Interviewer: How does a nanobody grip a site where exposed, greasy strand residues lie beside polar loops and a glycine-rich tail? The target is the molybdopterin synthase sulfur carrier subunit from unclassified Euryarchaeota, and both chains are numbered sequentially, without an antibody scheme.

Target: MRVTVRLMGPYKRAAGIDGDVALDVREPTLGGVLEALAERFPEAGRKLRRSRGKIDPAVWVVLNDAVLRGATPAHAVKDGDRIAFVPIVGGGLR

Starting nanobody: QVQLQESGGGLVQAGGSLRLSCAASEHTSGINVMGWFRQAPGKEREFVAAILLRYDFTYYADSVKGRFTISRDNAKRTQYLQMSSLKPEDTAVYYCAAARSSGDFLSAGSVDYWGQGTQVTVSS

Computed backbone of the complex, before any changes:
């Protein structure tokens, strides 16, 4: 299946891309999207994930323009979906 | 201290359109996200739309995506909410909101600065 991914900030820089990227994803989940990202952009993939494949808590997931609360690697994804990985900006730890 | 002023609320028929404006009264350095929440009678204030200022990136609640568009004019320090295909369930007081951190910015507790609110009423 195929999805479109947008990276921002440090993830965009680590991938060295200037726009959205189309990915072929085997497993139809956010975990599958993250694996496809890591295969194509290893440094960006490392920055987006924590141990056990969990998503970095400093990043939000926006699926088809709507924010996902409590996004996990198991969350389902469909062909043609648009996913943005959005870094938390500003105040940081507060 | 940032002050936010909303304008553009009013009465509109279902299917109609309305544009809300929110102007910041002072310099907004340190503000990383601006957006809109709304509150219907007897309900809690709920997230509507936001724009991350650094990335010019917008995101929406499911209930309004495809119908509402948030945008901004940097020169005027103003953000806009263009509302289209309005439904009676969109009736609420709409609040301009801003925060220094993009944290979750999905709950009222994440907001640092509120406007006074503007009433939007959608008649059937």
């Amino acid at each position: 299946m195929r999805v479109t991914v947008r990276l921002m900030g440090p993830y965009k820089r680590a991938a060295g891309i200037d726009g959205d990227v189309a990915l072929d994803v085997r497993e139809p989940t956010l975990g599958g999207v993250l694996e496809a990202l890591a295969e194509r952009f290893p440094e960006a993939g490392r920055k987006l994930r924590r141990s056990r494949g969990k998503i970095d808590p400093a990043v939000w997931v926006v699926l088809n323009d709507a924010v996902l609360r409590g996004a996990t690697p198991a969350h389902a994804v469909k062909d043609g979906d648009r996913i943005a990985f959005v870094p938390i900006v500003g105040g940081g730890l507060r | 201290q940032v002050q936010l002023q909303e304008s553009g609320g009013g009465l509109v028929q279902a299917g109609g359109s309305l544009r809300l404006s929110c102007a910041a009264s002072e310099h907004t350095s340190g503000i990383n996200v601006m957006g809109w929440f709304r509150q219907a009678p007897g309900k809690e204030r709920e997230f509507v739309a936001a724009i991350l200022l650094r990335y010019d990136f917008t995101y929406y609640a499911d209930s309004v995506k495809g119908r509402f568009t948030i945008s901004r004019d940097n020169a005027k320090r103003t953000q806009y909410l263009q509302m289209s295909s309005l439904k009676p369930e969109d009736t609420a007081v709409y609040y301009c909101a801003a925060a220094r951190s993009s944290g979750d910015f999905l709950s009222a507790g994440s907001v640092d600065y509120w406007g006074q609110g503007t009433q939007v009423t959608v008649s059937s």

Designer: It has to cover nonpolar surface while satisfying any polar groups it buries. All structures and binding effects here are computed and would need experiments to confirm them.

Interviewer: What does glycine 109 to aspartate do, at a CDR3 position with no lasting target contact?

Designer: It is predicted to be neutral and is not kept. Aspartate makes no lasting contact either, which probably explains the indifference.

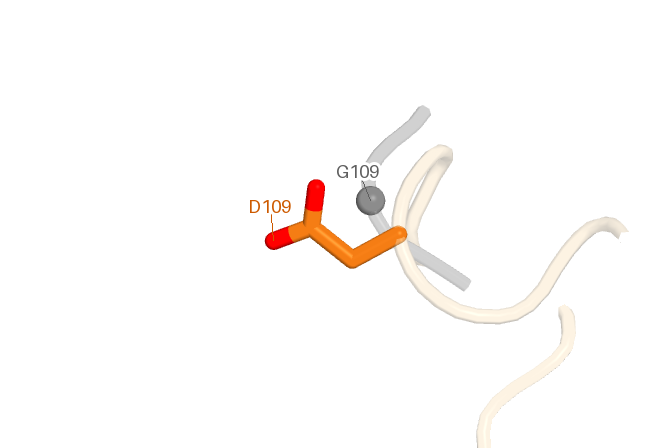
Glycine 109 to aspartate, with no target residue near enough to draw; close-ups show old side chains gray, new ones orange and target residues blue. Each close-up shows one of several predicted models, with close polar atoms joined by dashes; some don't hold up in repeat predictions, and the text doesn't count them.

Interviewer: And tyrosine 55 to isoleucine? This CDR2 ring rests against the target's Met8, Gly9, Pro87 and Val89.

Designer: The variant is inferior by the score and cannot be placed reliably. Isoleucine branches right beside the backbone, a shape that may suit this spot poorly.

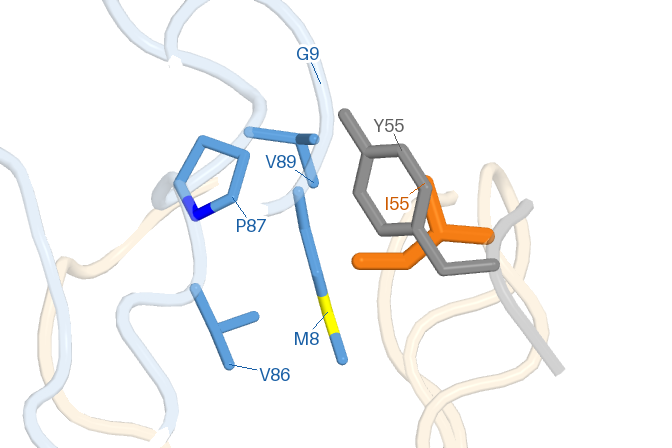
Tyrosine 55 to isoleucine, with target Met8, Gly9, Pro87 and Val89.

Interviewer: What about phenylalanine 57 to leucine, where the CDR2 ring covers the target's Met8, Val62, Ala84 and Val86?

Designer: That is predicted to be deleterious, and the binding mode becomes uncertain. Leucine is hydrophobic too, but probably too small to span this patch.

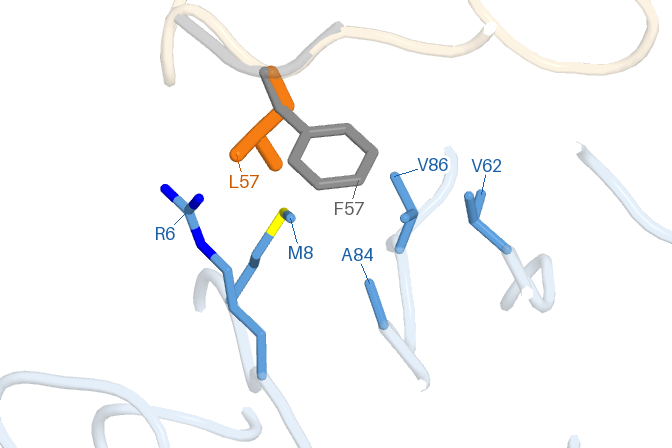
Phenylalanine 57 to leucine, overlaid on the earlier pose, with target Met8, Val62, Ala84 and Val86.

Interviewer: Take tyrosine 59 to methionine, serine 101 to glycine and serine 102 to arginine together. Tyr59, in CDR2, contacts the target's Trp60, Val62 and Val67. In CDR3, Ser101 grazes the target's tail from Ile88 to Gly91, and Ser102 hydrogen-bonds to its Val89 backbone.

Designer: The combination is predicted to be beneficial and becomes the running best. Met59 keeps the tyrosine's partners, Gly101 and Arg102 only brush the tail, and the binder's Phe105 now meets target Trp60. Flexible methionine may settle better on this nonpolar surface, but no edit can be credited alone.

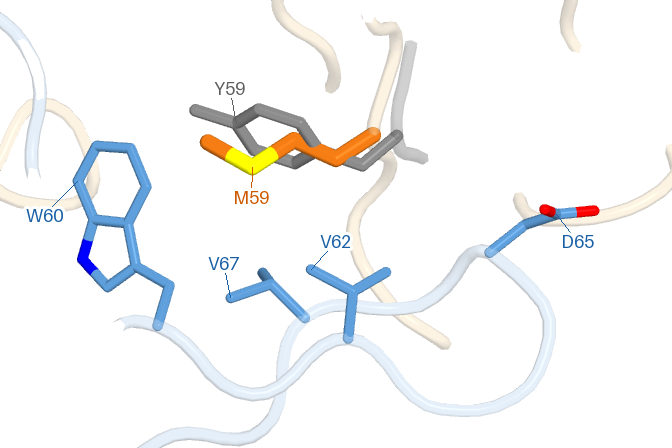
Tyrosine 59 to methionine, with target Trp60, Val62, Asp65 and Val67.

Interviewer: The binder's Leu106, in CDR3, lies against target Trp60, Val67 and Arg69, with a backbone hydrogen bond to that arginine. How does leucine 106 to tryptophan fare?

Designer: It is far inferior by the score, with no dependable placement. The indole may be too bulky for the space.

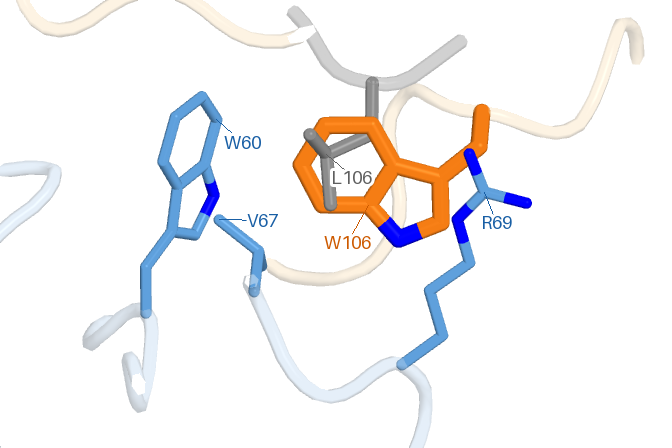
Leucine 106 to tryptophan, with target Trp60, Val67 and Arg69.

Interviewer: And leucine 106 to aspartate, among those same neighbors?

Designer: Strongly deleterious, the prediction says, and again the docking is uncertain. Although target Arg69 offers a positive charge, losing nonpolar cover on Trp60 and Val67 probably outweighs any attraction.

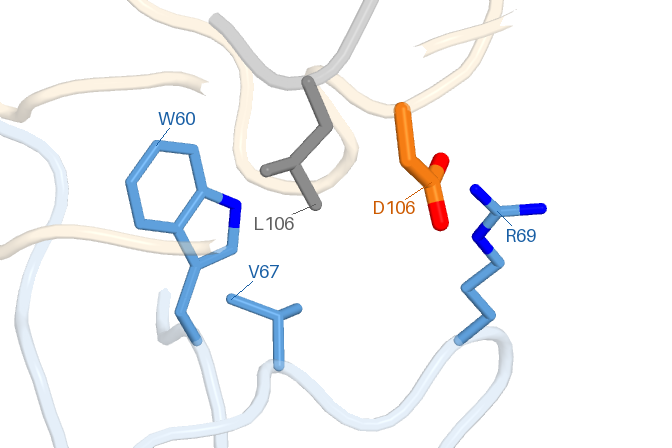
Leucine 106 to aspartate, with target Trp60, Val67 and Arg69.

Interviewer: What of arginine 100 to glycine? This CDR3 arginine has no consistent target partner.

Designer: By the score, it is inferior. Glycine just skims the target's Gly90 and Gly91, which doesn't explain the loss; perhaps the loop becomes too loose.

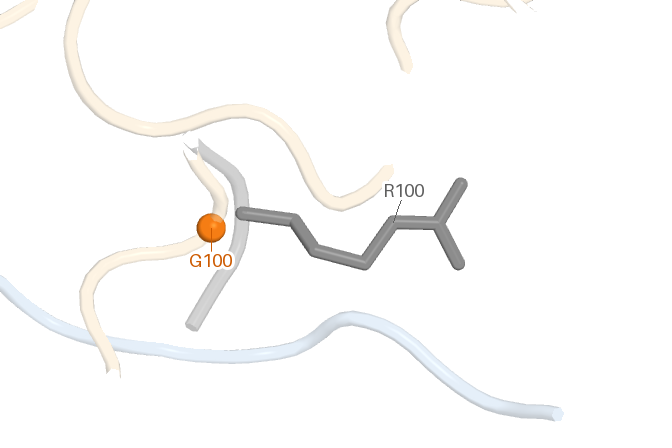
Arginine 100 to glycine, with the old binder overlaid on the new pose and no target residue near enough to draw.

Interviewer: Consider leucine 52 to valine, tyrosine 55 to valine and phenylalanine 57 to glutamine, all in CDR2. Leu52 touches target Trp60, Tyr55 now touches Met8 and Pro87, and Phe57 covers its nonpolar patch.

Designer: Together they are predicted to be highly deleterious, leaving no trustworthy pose. Two side chains shrink and another turns polar, plausibly eroding hydrophobic contact, though their shares can't be separated.

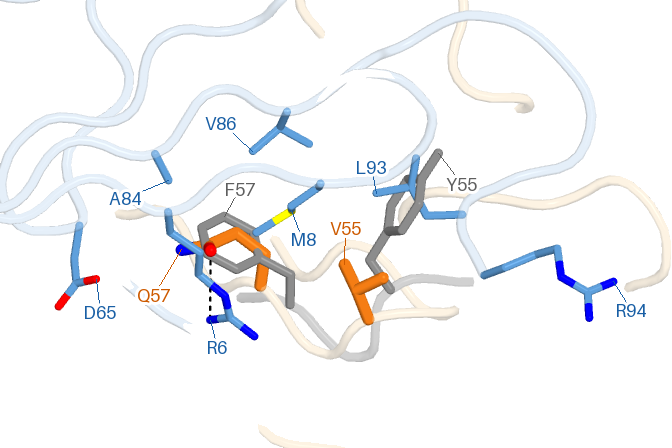
Phenylalanine 57 to glutamine and tyrosine 55 to valine, with target residues including Met8, Ala84 and Val86.

Interviewer: How about tyrosine 55 to leucine alone, replacing the ring beside target Met8 and Pro87?

Designer: This variant is far superior by the score and takes over as the running best. Leu55 contacts target Met8 and Gly92, the binder's Arg54 reaches target Leu93, and its Gly101 forms a backbone hydrogen bond with target Gly90. Leucine is slimmer than tyrosine and branches farther out than isoleucine, so it may fit Met8 while letting the tail settle.

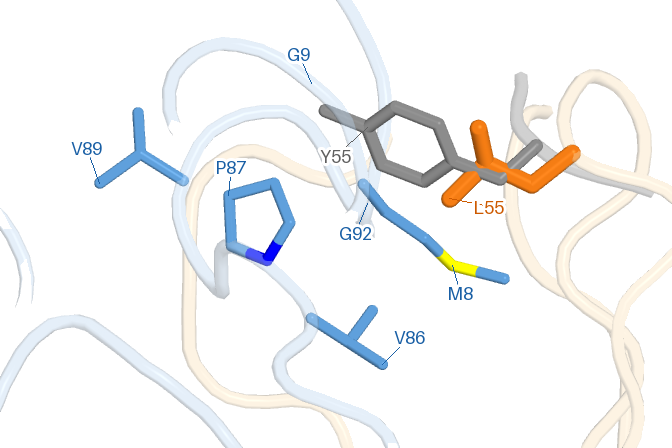
Tyrosine 55 to leucine, with target Met8, Pro87, Val89 and Gly92.

Interviewer: From that contact with target Met8 and Gly92, what does leucine 55 to tryptophan do?

Designer: It is predicted to be strongly deleterious. Trp55 touches target Met8, Pro87 and Val89, much as the original tyrosine does, while the binder's Arg54 loses target Leu93. A large ring may displace the tail.

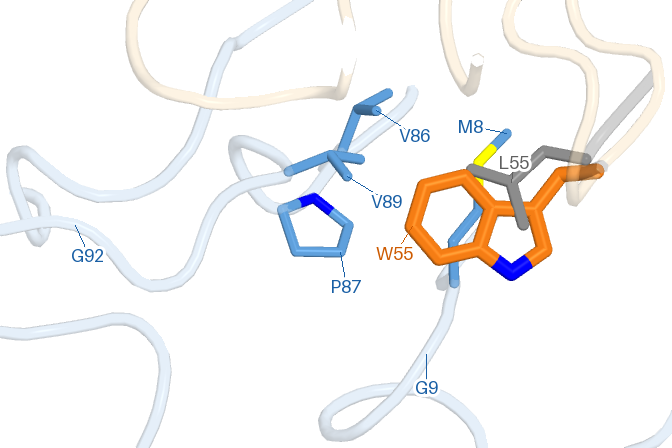
Leucine 55 to tryptophan, with target Met8, Pro87, Val89 and Gly92.

Interviewer: Suppose we combine asparagine 32 to threonine, leucine 52 to asparagine and glycine 103 to glutamine. Asn32, in CDR1, meets target Leu93, Leu52 meets Trp60, and Gly103 lightly touches Ile88.

Designer: The result is far inferior by the score, with an unresolved binding mode. A polar amide against target Trp60 is one possible cause, but either other edit could contribute.

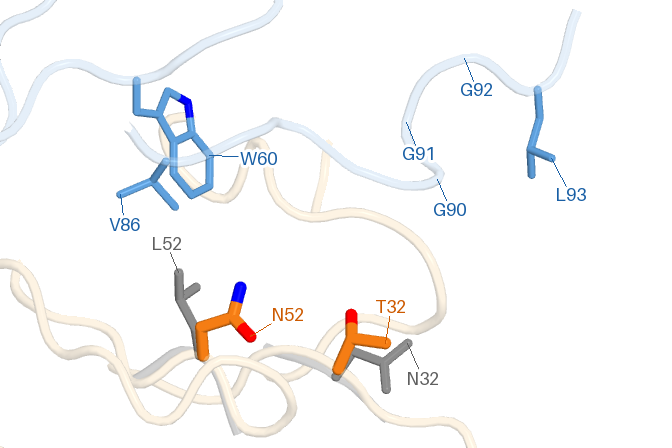
Leucine 52 to asparagine and asparagine 32 to threonine, with target Trp60, Gly91 and Leu93.

Interviewer: What about leucine 52 to histidine, aspartate 104 to alanine and leucine 106 to valine? All three touch target Trp60: Asp104 hydrogen-bonds to it and leans on Ile88, while Leu106 also contacts Val67 and Arg69.

Designer: This set is predicted to be very deleterious, and no reliable complex emerges. Disturbing several partners of that tryptophan at once is the likely trouble.

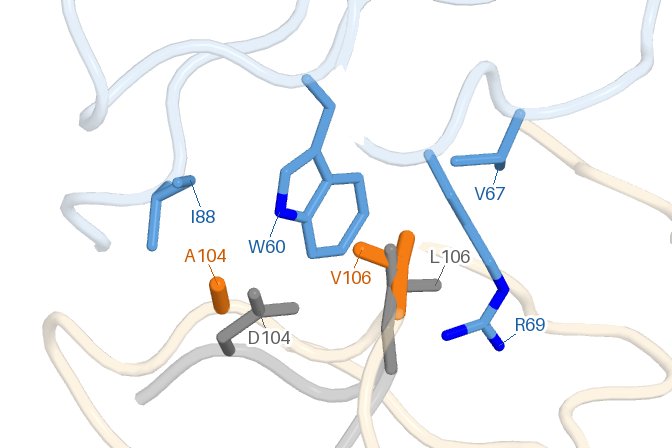
Leucine 106 to valine and aspartate 104 to alanine, with target Trp60, Val67, Arg69 and Ile88.

Interviewer: In CDR3, take glycine 101 to tyrosine, aspartate 104 to glycine and serine 107 to asparagine. Gly101 hydrogen-bonds with the backbone of target Gly90 and Gly91, Asp104 holds Trp60 and Ile88, and Ser107 grazes Arg69.

Designer: By the score, the variant is much inferior, and its placement is unclear. Tyrosine could obstruct the close backbone approach, and glycine lacks aspartate's carboxylate, but neither effect is isolated.

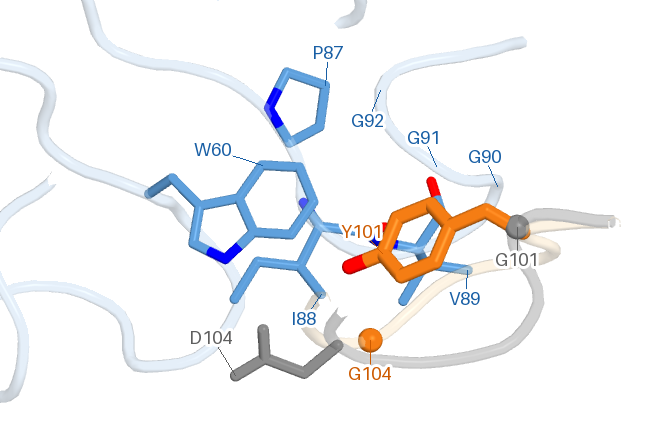
Glycine 101 to tyrosine and aspartate 104 to glycine, overlaid on the earlier pose, with target Trp60, Ile88, Gly90 and Gly91.

Interviewer: And leucine 55 to isoleucine, glycine 103 to tryptophan and leucine 106 to aspartate? The old residues touch, respectively, target Met8 and Gly92; Ile88, faintly; and Trp60, Val67 and Arg69.

Designer: They are predicted to be severely deleterious, without a credible pose. Ile55 and Asp106 each score poorly alone in earlier designs, so this says little about Trp103.

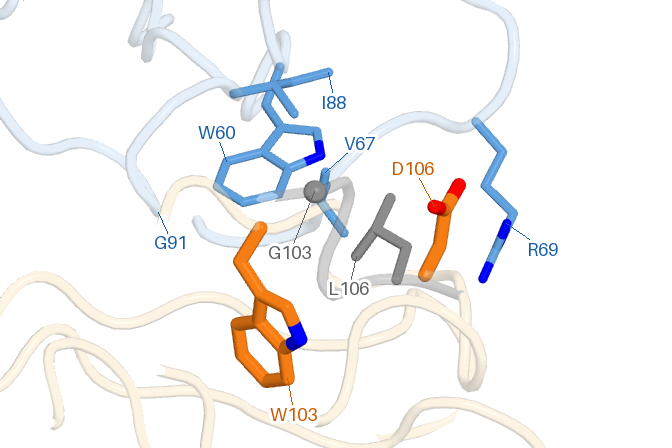
Leucine 106 to aspartate and glycine 103 to tryptophan, overlaid on the earlier pose, with target Trp60, Val67, Arg69 and Ile88.

Interviewer: What happens with serine 110 to asparagine, at a CDR3 position lacking any stable target contact?

Designer: It is superior by the score and joins the running best. Asn110 has no stable contact either, and the binder's Arg54 loses target Leu93, so contacts don't explain the gain.

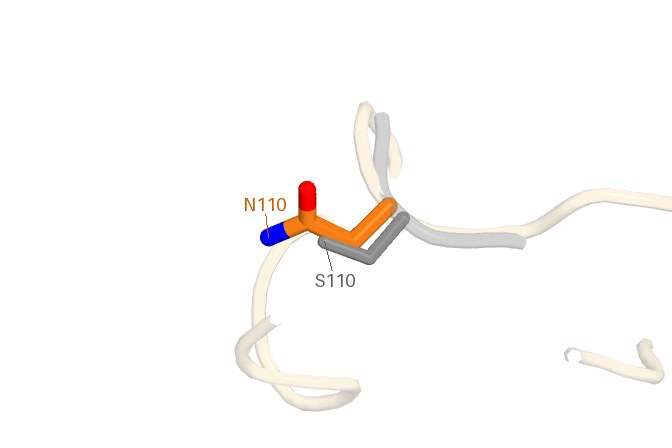
Serine 110 to asparagine, with no target residue near enough to draw.

Interviewer: And phenylalanine 105 to tryptophan, where the CDR3 ring leans on target Trp60?

Designer: That edit is predicted to be strongly deleterious. Trp105 keeps the contact, and the binder's Asp104 gains a salt bridge with target Arg69. However, Leu52 and Met59 come away from target Trp60, and Asp104 loses its hydrogen bond there. The larger ring seems to crowd out its neighbors.

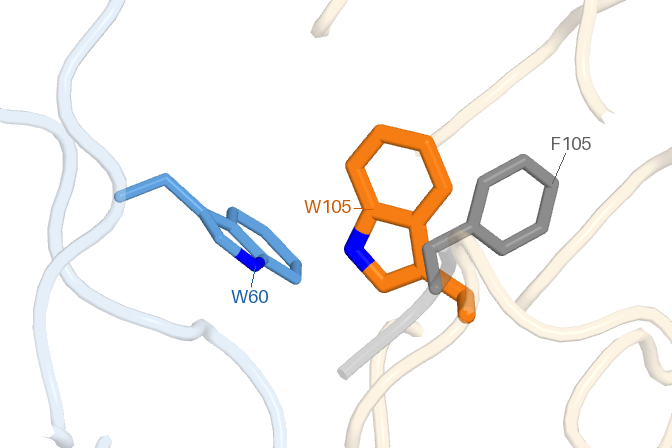
Phenylalanine 105 to tryptophan, with target Trp60.

Interviewer: Which design comes out best overall?

Designer: The one carrying Leu55, Met59, Gly101, Arg102 and Asn110. It is far superior to the start by the score, and its interface is modelled with confidence.

Final nanobody: QVQLQESGGGLVQAGGSLRLSCAASEHTSGINVMGWFRQAPGKEREFVAAILLRLDFTMYADSVKGRFTISRDNAKRTQYLQMSSLKPEDTAVYYCAAARGRGDFLSAGNVDYWGQGTQVTVSS

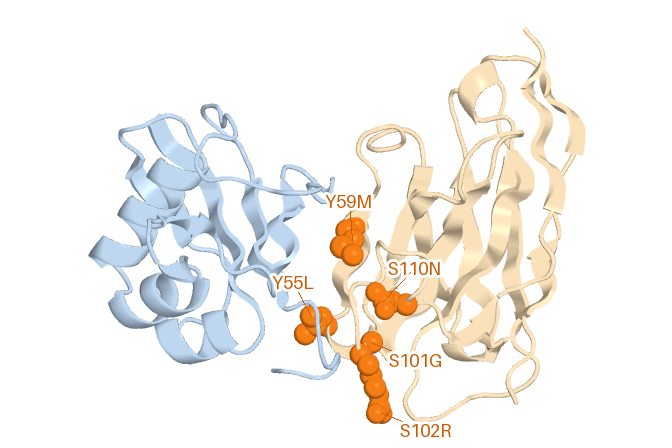
The final complex, with the target pale blue, the binder pale orange and side chains that differ from the start as orange spheres.

Interviewer: So what does this target want from a binder?

Designer: The predictions favor closely fitted hydrophobic side chains: Leu55 against target Met8, and aromatic Phe57 across Met8, Val62, Ala84 and Val86. Target Trp60 is surrounded by the binder's nonpolar Leu52, Met59, Phe105 and Leu106, with Asp104 supplying a hydrogen bond, although positions 52, 59 and 104 are only varied in combinations.

Backbone hydrogen bonds complete the modelled grip, from the binder's Gly101 to target Gly90 and from framework Tyr60 to target Asp65 and Val67. On the binder, the predictions argue against tryptophan at 55, 105 or 106, isoleucine at 55, a smaller side chain at 57, glycine at 100 and a negative charge at 106.